# Substitutions in a minibinder against a Streptomyces winged helix-turn-helix regulator

A tryptophan on one of the target's helices marks this binding site, which also includes a helix rich in acidic side chains and a C-terminal tail of small nonpolar residues. The target is a winged helix-turn-helix transcriptional regulator from Streptomyces, and the binder is a 91-residue miniprotein that meets it with two helices.

Target sequence: MTRRRLDPNVCGVTAAVAVIDGKWKTALLWLLESGPHRPAELLRRLPGLSEKVLSEALREMAEDGLVHREVYDVLPPKTVYSLTAFGRELAEALAPLSDWGHRRLEKLAESGLPVAAS

Starting binder: SREEKMARIVKRIIRLSIFLKHLKKDVKFWARNIKRISKKLKEDKDLSEEERKRLEKDLRASKENYDFYYVLFKAIAEALEKAKAELEALQ

The predicted pose of the binder on its target:
């Protein structure tokens, strides 16, 4: 019998999953891999993403050390987000997980079960 | 130095190439899934109304997923082409 309290939220996998929870954070990681972005650019590239949801996601990612927020003192003020080195490490770590995920998607498609609709 | 800058750009190209490959798999998967569902809706004359509605929902969600990953794919592809041009300019 394994005691759950020794493992939950302290294992490396759980800690990693906790910082990418939600619909938008993996997308933001991938977009910021392409380069620094202003919030307006992120909104334009991700239809359906609201300003409020973006601000909350970026704040959480910054708190988790994944993104860096730079504010330039100009008129109007310019804010740019970029990945930290730690954020880039996370993005790289997701590559083998993506490979596993693609195999799962293929299995779902082969079984005839709904893949996207839930 | 010029050598240090070139090394950083090479590392960026390698990273972007890996990410592009994964995003390409996502785009291709959803394109195939859209095609599979569209074909079934068109050719299967024995679908119940419930089955048809479920497939139509899956098709709409599949198109949304395709569009979503296509945006990410294009962003990474653009960054990769820019990085390659930067490296060429230093050589």
């Amino acid at each position: 019998m394994t005691r759950r309290r020794l493992d939950p939220n302290v294992c490396g996998v759980t800690a990693a999953v906790a910082v990418i929870d939600g619909k938008w954070k993996t997308a933001l990681l991938w977009l910021l891999e392409s380069g620094p972005h202003r919030p307006a650019e992120l909104l334009r590239r991700l239809p359906g993403l609201s300003e409020k949801v973006l601000s909350e996601a970026l704040r959480e990612m910054a708190e988790d050390g994944l993104v860096h927020r730079e504010v330039y003192d100009v008129l109007p003020p310019k804010t740019v987000y970029s990945l930290t080195a730690f954020g880039r490490e996370l993005a790289e770590a997701l590559a083998p997980l993506s490979d596993w995920g693609h195999r799962r998607l293929e299995k779902l498609a082969e079984s005839g079960l709904p893949v996207a609709a839930s | 130095s010029r050598e240090e800058k070139m090394a950083r750009i090479v590392k960026r190209i390698i990273r972007l190439s890996i990410f592009l490959k994964h995003l390409k798999k996502d785009v291709k998967f959803w394109a195939r899934n859209i095609k599979r569902i569209s074909k079934k809706l068109k050719e299967d004359k024995d679908l119940s109304e419930e089955e048809r509605k479920r497939l139509e929902k899956d098709l709409r969600a599949s198109k949304e997923n395709y569009d979503f990953y296509y945006v990410l794919f294009k962003a990474i592809a653009e960054a990769l082409e820019k990085a390659k041009a930067e490296l060429e300019a230093l050589q």

All structures and outcomes here are computed predictions, and none has been tested experimentally. Each mutant is built on, and compared with, the template, meaning the best design so far. Substitutions are always in the binder.

## N33D and V71W

All told, the N33D/V71W mutant is predicted to bind much more weakly than the starting template. On helix 2, V71 rests against target R45, whereas the tryptophan lies against P47. On helix 1, D33 keeps the asparagine's contact with target V115 but puts a charge beside that nonpolar side chain. Either bulk or charge could be responsible, and neither substitution is kept.

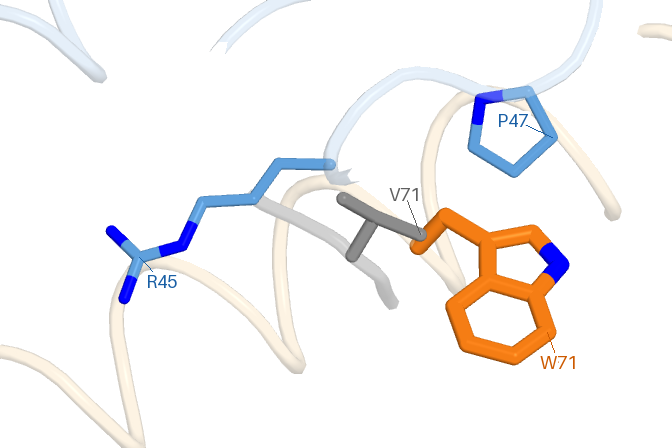
V71W beside target R45 and P47, with the old side chain gray, the new one orange and target residues blue. In every panel, a dashed line is a polar contact in that particular model; a bond that most other predictions lack is treated as absent in the text.

## R32K and D58F

Taken as a pair, R32K and D58F are expected to bind less tightly than the template. The shorter lysine loses the salt bridge from binder R32 to target E106. F58 still touches target P114 but cannot replace the aspartate's hydrogen bonds to the backbone of A116 and A117. Both polar losses plausibly contribute, and the template stays.

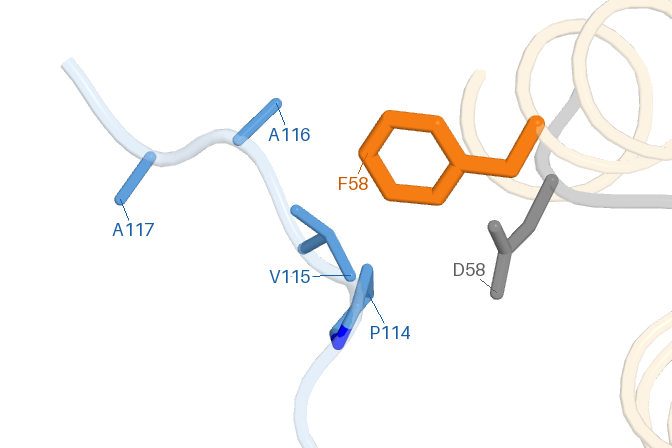
D58F with target P114, V115, A116 and A117.

## V71I and I76L

The thing to know about V71I with I76L is that it leaves the modelled interaction about the same. Position 71 trades target R45 for P47, while position 76 keeps target S34 and loses E33. These helix 2 sites seem to tolerate modest aliphatic changes, but neither is carried forward.

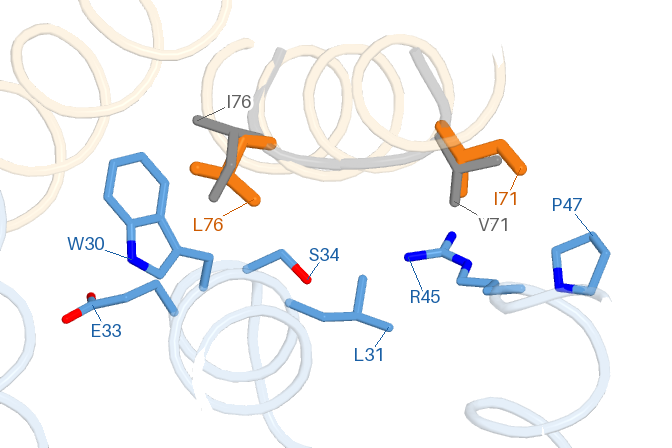
I76L and V71I with target W30, L31, E33, S34, R45 and P47.

## A61W

Set against the template, A61W underperforms in the prediction. The tryptophan on helix 2 touches target A116 as alanine does, but binder W30 loses A116, and binder K57 and D58 lose their links to A117. The large ring probably displaces the target's tail. Alanine stays.

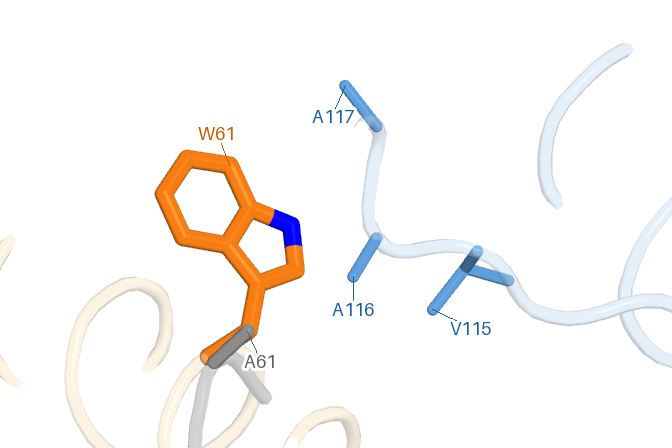
A61W with target V115, A116 and A117.

## R12K and K82E

The complex bearing R12K and K82E is predicted to be tighter than the template's. K82, on helix 2, has no stable partner, while E82 forms a salt bridge with target R45. On helix 1, K12 gives up a hydrogen bond to the backbone of target E33, keeps the one to S34 and settles against that serine. The new charge pair is an attractive explanation, though its effect is not isolated. Both substitutions enter the template.

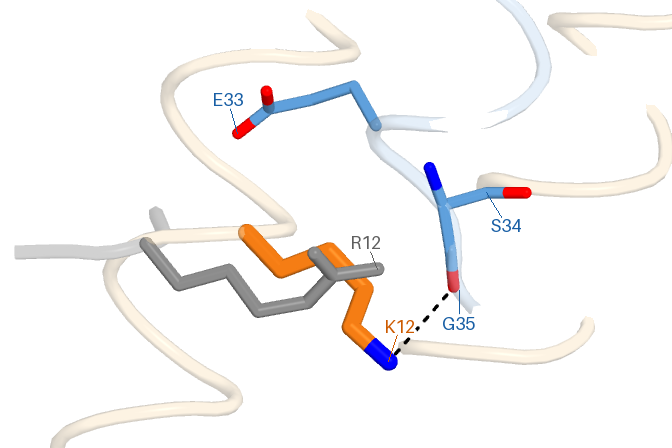
R12K with target E33, S34 and G35.

## A61M and F68E

When A61M and F68E go into the binder, predicted affinity falls sharply. F68, on helix 2, covers target K23, W24 and A27. Glutamate forms a salt bridge with K23 but leaves the other two, while M61 reaches target A117 as well as A116. Lost aromatic packing may outweigh the new charge pair, although extra bulk at 61 could also hurt. The template is unchanged.

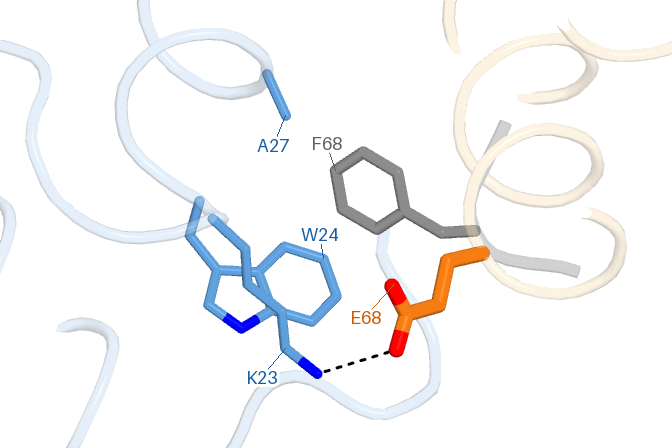
F68E with target K23, W24 and A27.

## K25A and A75L

Overall, the K25A/A75L mutant binds far more weakly in the model. Alanine at 25, on helix 1, removes the salt bridge to target D99 and most of the contact with H102. On helix 2, L75 adds target L31 to the alanine's contact with R45. The missing lysine is a plausible cause, but crowding by leucine cannot be excluded. Both are dropped.

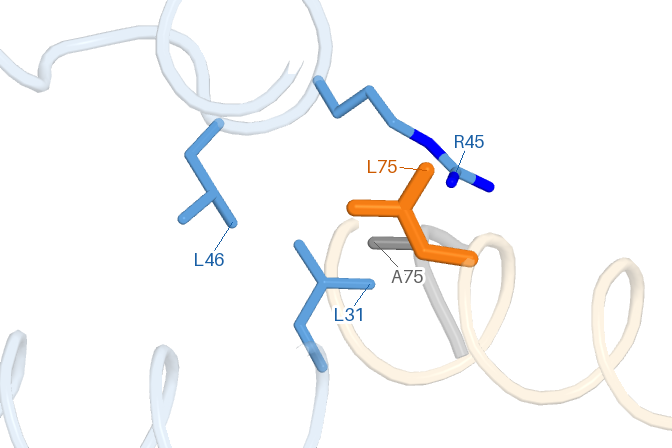
A75L with target L31, R45 and L46.

## N33M

Taken alone, N33M is expected to loosen binding. The longer side chain moves from target V115 to A109, and binder R36 gains a hydrogen bond to the A109 backbone. Meanwhile, binder W30 and K57 lose target A116 and A117, respectively, suggesting that the new contacts do not repay a poorer hold on the tail. N33 remains.

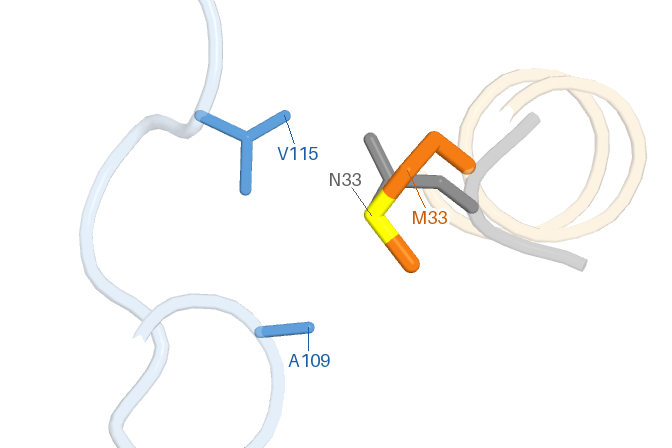
N33M with target A109 and V115.

## H22Q and D26G

The main point about H22Q with D26G is that it strengthens the predicted interaction. H22, on helix 1, hydrogen-bonds to target D99 and the backbone of A95. Q22 instead bonds to target S98 and the D99 backbone, and its own backbone bonds to H102, while contact with target W30 persists.

D26 only grazes the target in the template, so glycine sacrifices little contact and removes an acid facing an acidic helix. Either change may supply the gain, and both are carried forward.

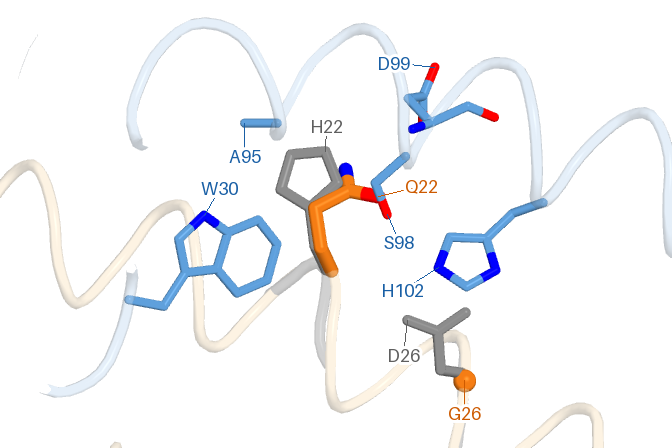
H22Q and D26G with target W30, A95, S98, D99 and H102.

## Q22R and F68W

Against the updated template, Q22R with F68W is computed to underperform by a wide margin. Arginine makes a salt bridge with target D99 but loses glutamine's hydrogen bonds and its contact with target W30. W68 keeps the phenylalanine's partners and adds a hydrogen bond to the backbone of target K23. Binder R15 also loses its bridge to target E92. Disruption along helix 1 may explain the drop, though the larger ring could share the blame. Neither is kept.

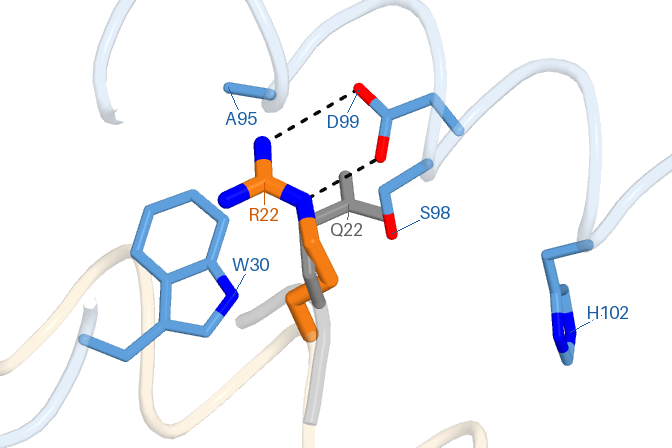
Q22R with target W30, A95, S98, D99 and H102.

## D58R and V71E

The modelled complex bearing D58R and V71E is much looser than the template's. R58 merely brushes target P114, and the aspartate's hydrogen bonds to the tail disappear. E71 keeps target P47 but loses L46, placing a charge at a nonpolar patch. Both changes look chemically unfavorable, and the template stands.

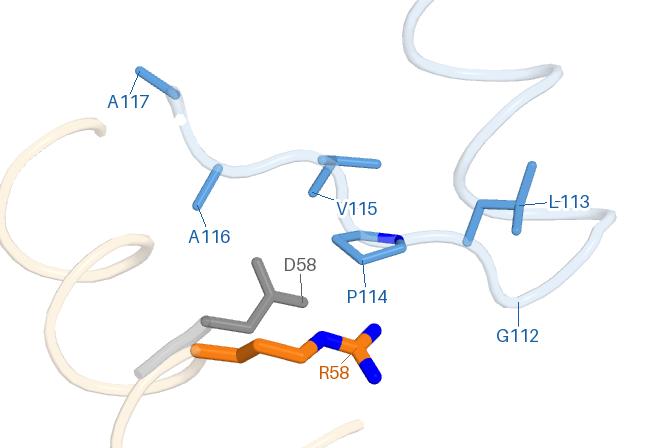
D58R with target G112, L113, P114, V115, A116 and A117.

## F29Y

With F29Y in the binder, predicted affinity falls. F29, on helix 1, nestles among target L105, E106, A109 and V115, whereas tyrosine retains only L105. Binder N33 and K57 also lose touch with the tail. The added hydroxyl apparently fits poorly in this largely nonpolar niche, so phenylalanine stays.

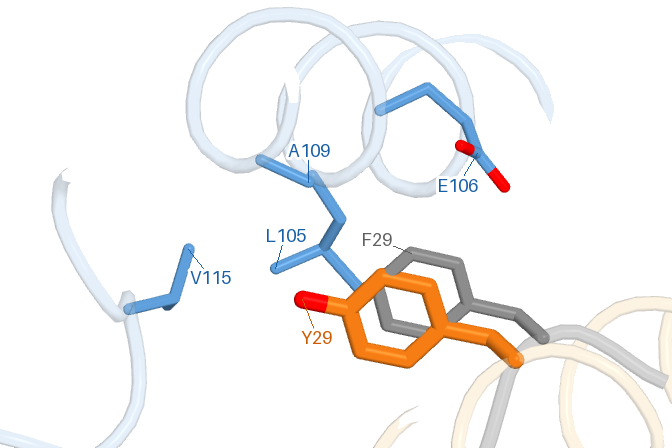
F29Y with target L105, E106, A109 and V115.

## R15N

All told, the R15N mutant is predicted to bind more strongly. R15, on helix 1, forms salt bridges with target E33 and E92 but sits near the like charge of target R88. Neutral asparagine hydrogen-bonds to both glutamates, and binder K11 picks up a salt bridge with E92. The gain plausibly comes from relieving repulsion while keeping both acids engaged. N15 joins the template.

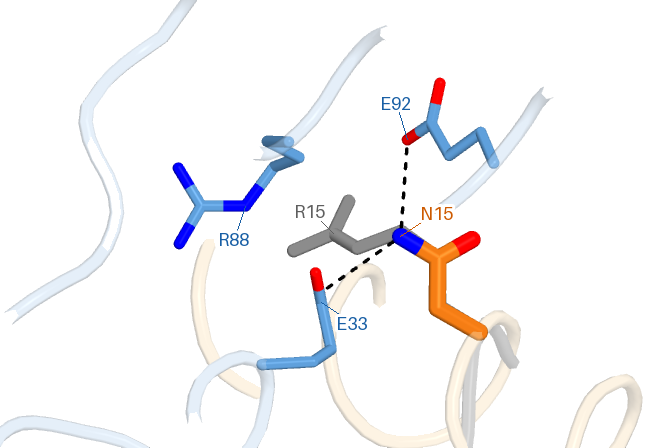
R15N with target E33, R88 and E92.

## A61G and V71I

Taken together, A61G and V71I are expected to bind about as tightly as the template. Glycine gives up contact with target A116, as do binder W30 and D58, while I71 keeps valine's partners, target L46 and P47. The contacts do not explain why the losses cost so little. The template stays.

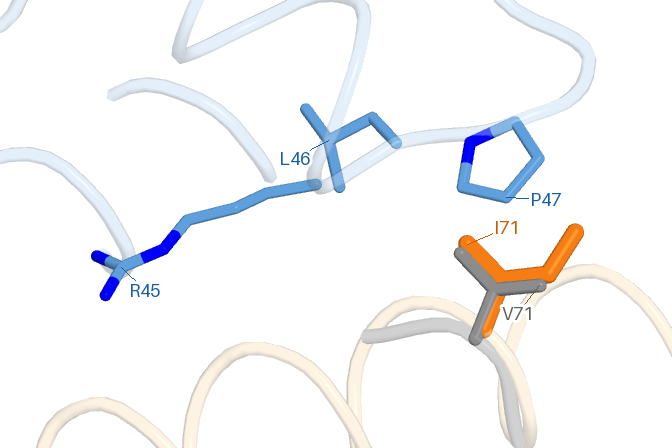
V71I with target R45, L46 and P47.

## W30Y and V71E

The thing to note about W30Y with V71E is that it weakens the computed interaction. Binder W30, on helix 1, spans target L105, V115 and A116, but the smaller tyrosine reaches only L105. E71 again loses target L46. Reduced nonpolar coverage at either site could account for the result, and neither substitution is retained.

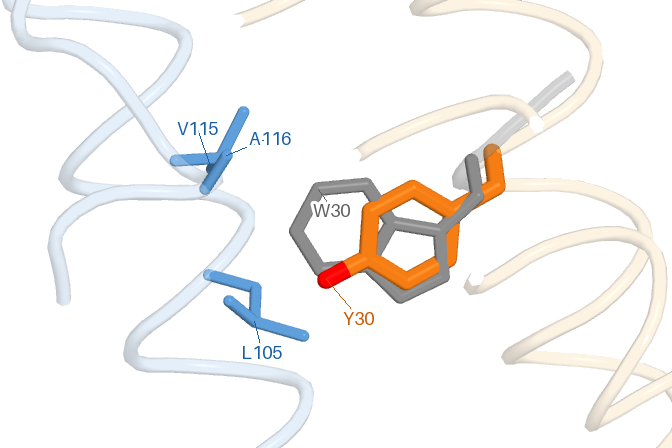
Binder W30Y with target L105, V115 and A116.

## N33H and I76L

Set against the template, N33H with I76L roughly matches it in the prediction. Histidine restores contact with target V115, which N33 now only skims, and L76 meets target W30 and L31 just as isoleucine does. The extra contact brings no evident benefit, and the pair is not adopted.

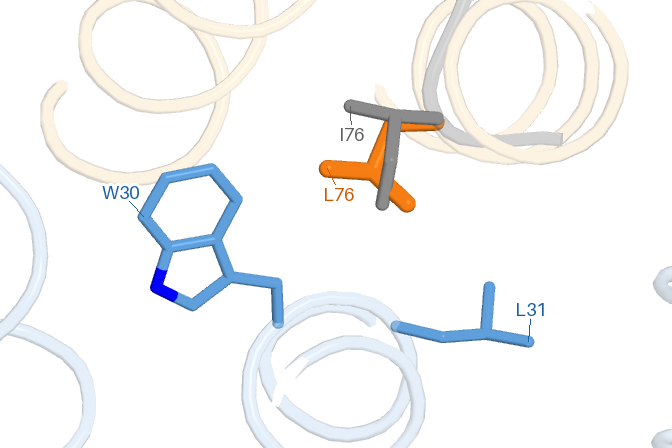
I76L with target W30 and L31.

## The resulting design

The best design carries R12K, R15N, H22Q, D26G and K82E. It is predicted to bind far better than the starting binder, and its interface is modelled with confidence.

Final binder: SREEKMARIVKKIINLSIFLKQLKKGVKFWARNIKRISKKLKEDKDLSEEERKRLEKDLRASKENYDFYYVLFKAIAEALEEAKAELEALQ

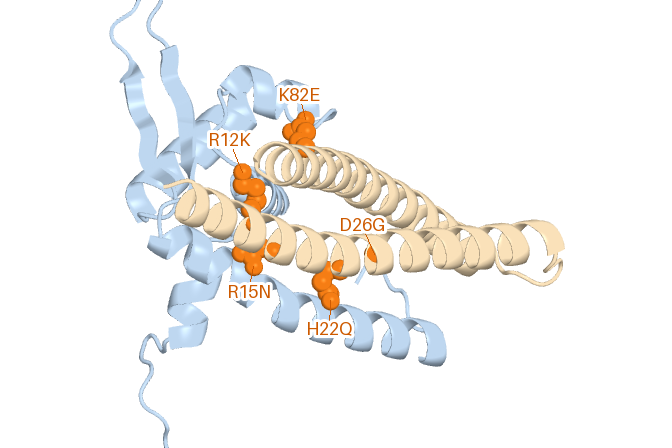
The whole final complex, with the target pale blue, the binder pale orange and side chains that differ from the start shown as orange spheres.

## What this target wants from a binder

Along binder helix 1, the predictions favor neutral hydrogen-bonding residues amid basic ones. Asparagine at 15 serves target E33 and E92 without repelling R88, and glutamine at 22, introduced with glycine at 26, engages target S98, D99 and H102. Binder K11, K25 and R32 pair with target E92, D99 and E106, and binder K12 holds target S34. On helix 2, glutamates at 78 and 82 complement target R45.

The favored nonpolar surface puts binder F19 and L23, neither of them varied, against target W30, joined by isoleucine or leucine at 76. Binder F68 covers target K23, W24 and A27, and valine or isoleucine at 71 meets L46 and P47. The target's tail is held by binder F29 and W30, a small residue at 61 and an aspartate at 58 that bonds to its backbone.

The predictions disfavor tyrosine at 29, methionine at 33 and tryptophan at 61, each tested singly. Paired substitutions also caution, less directly, against glutamate or tryptophan at 68 and 71, arginine at 22, and replacing binder K25, W30, R32 or D58.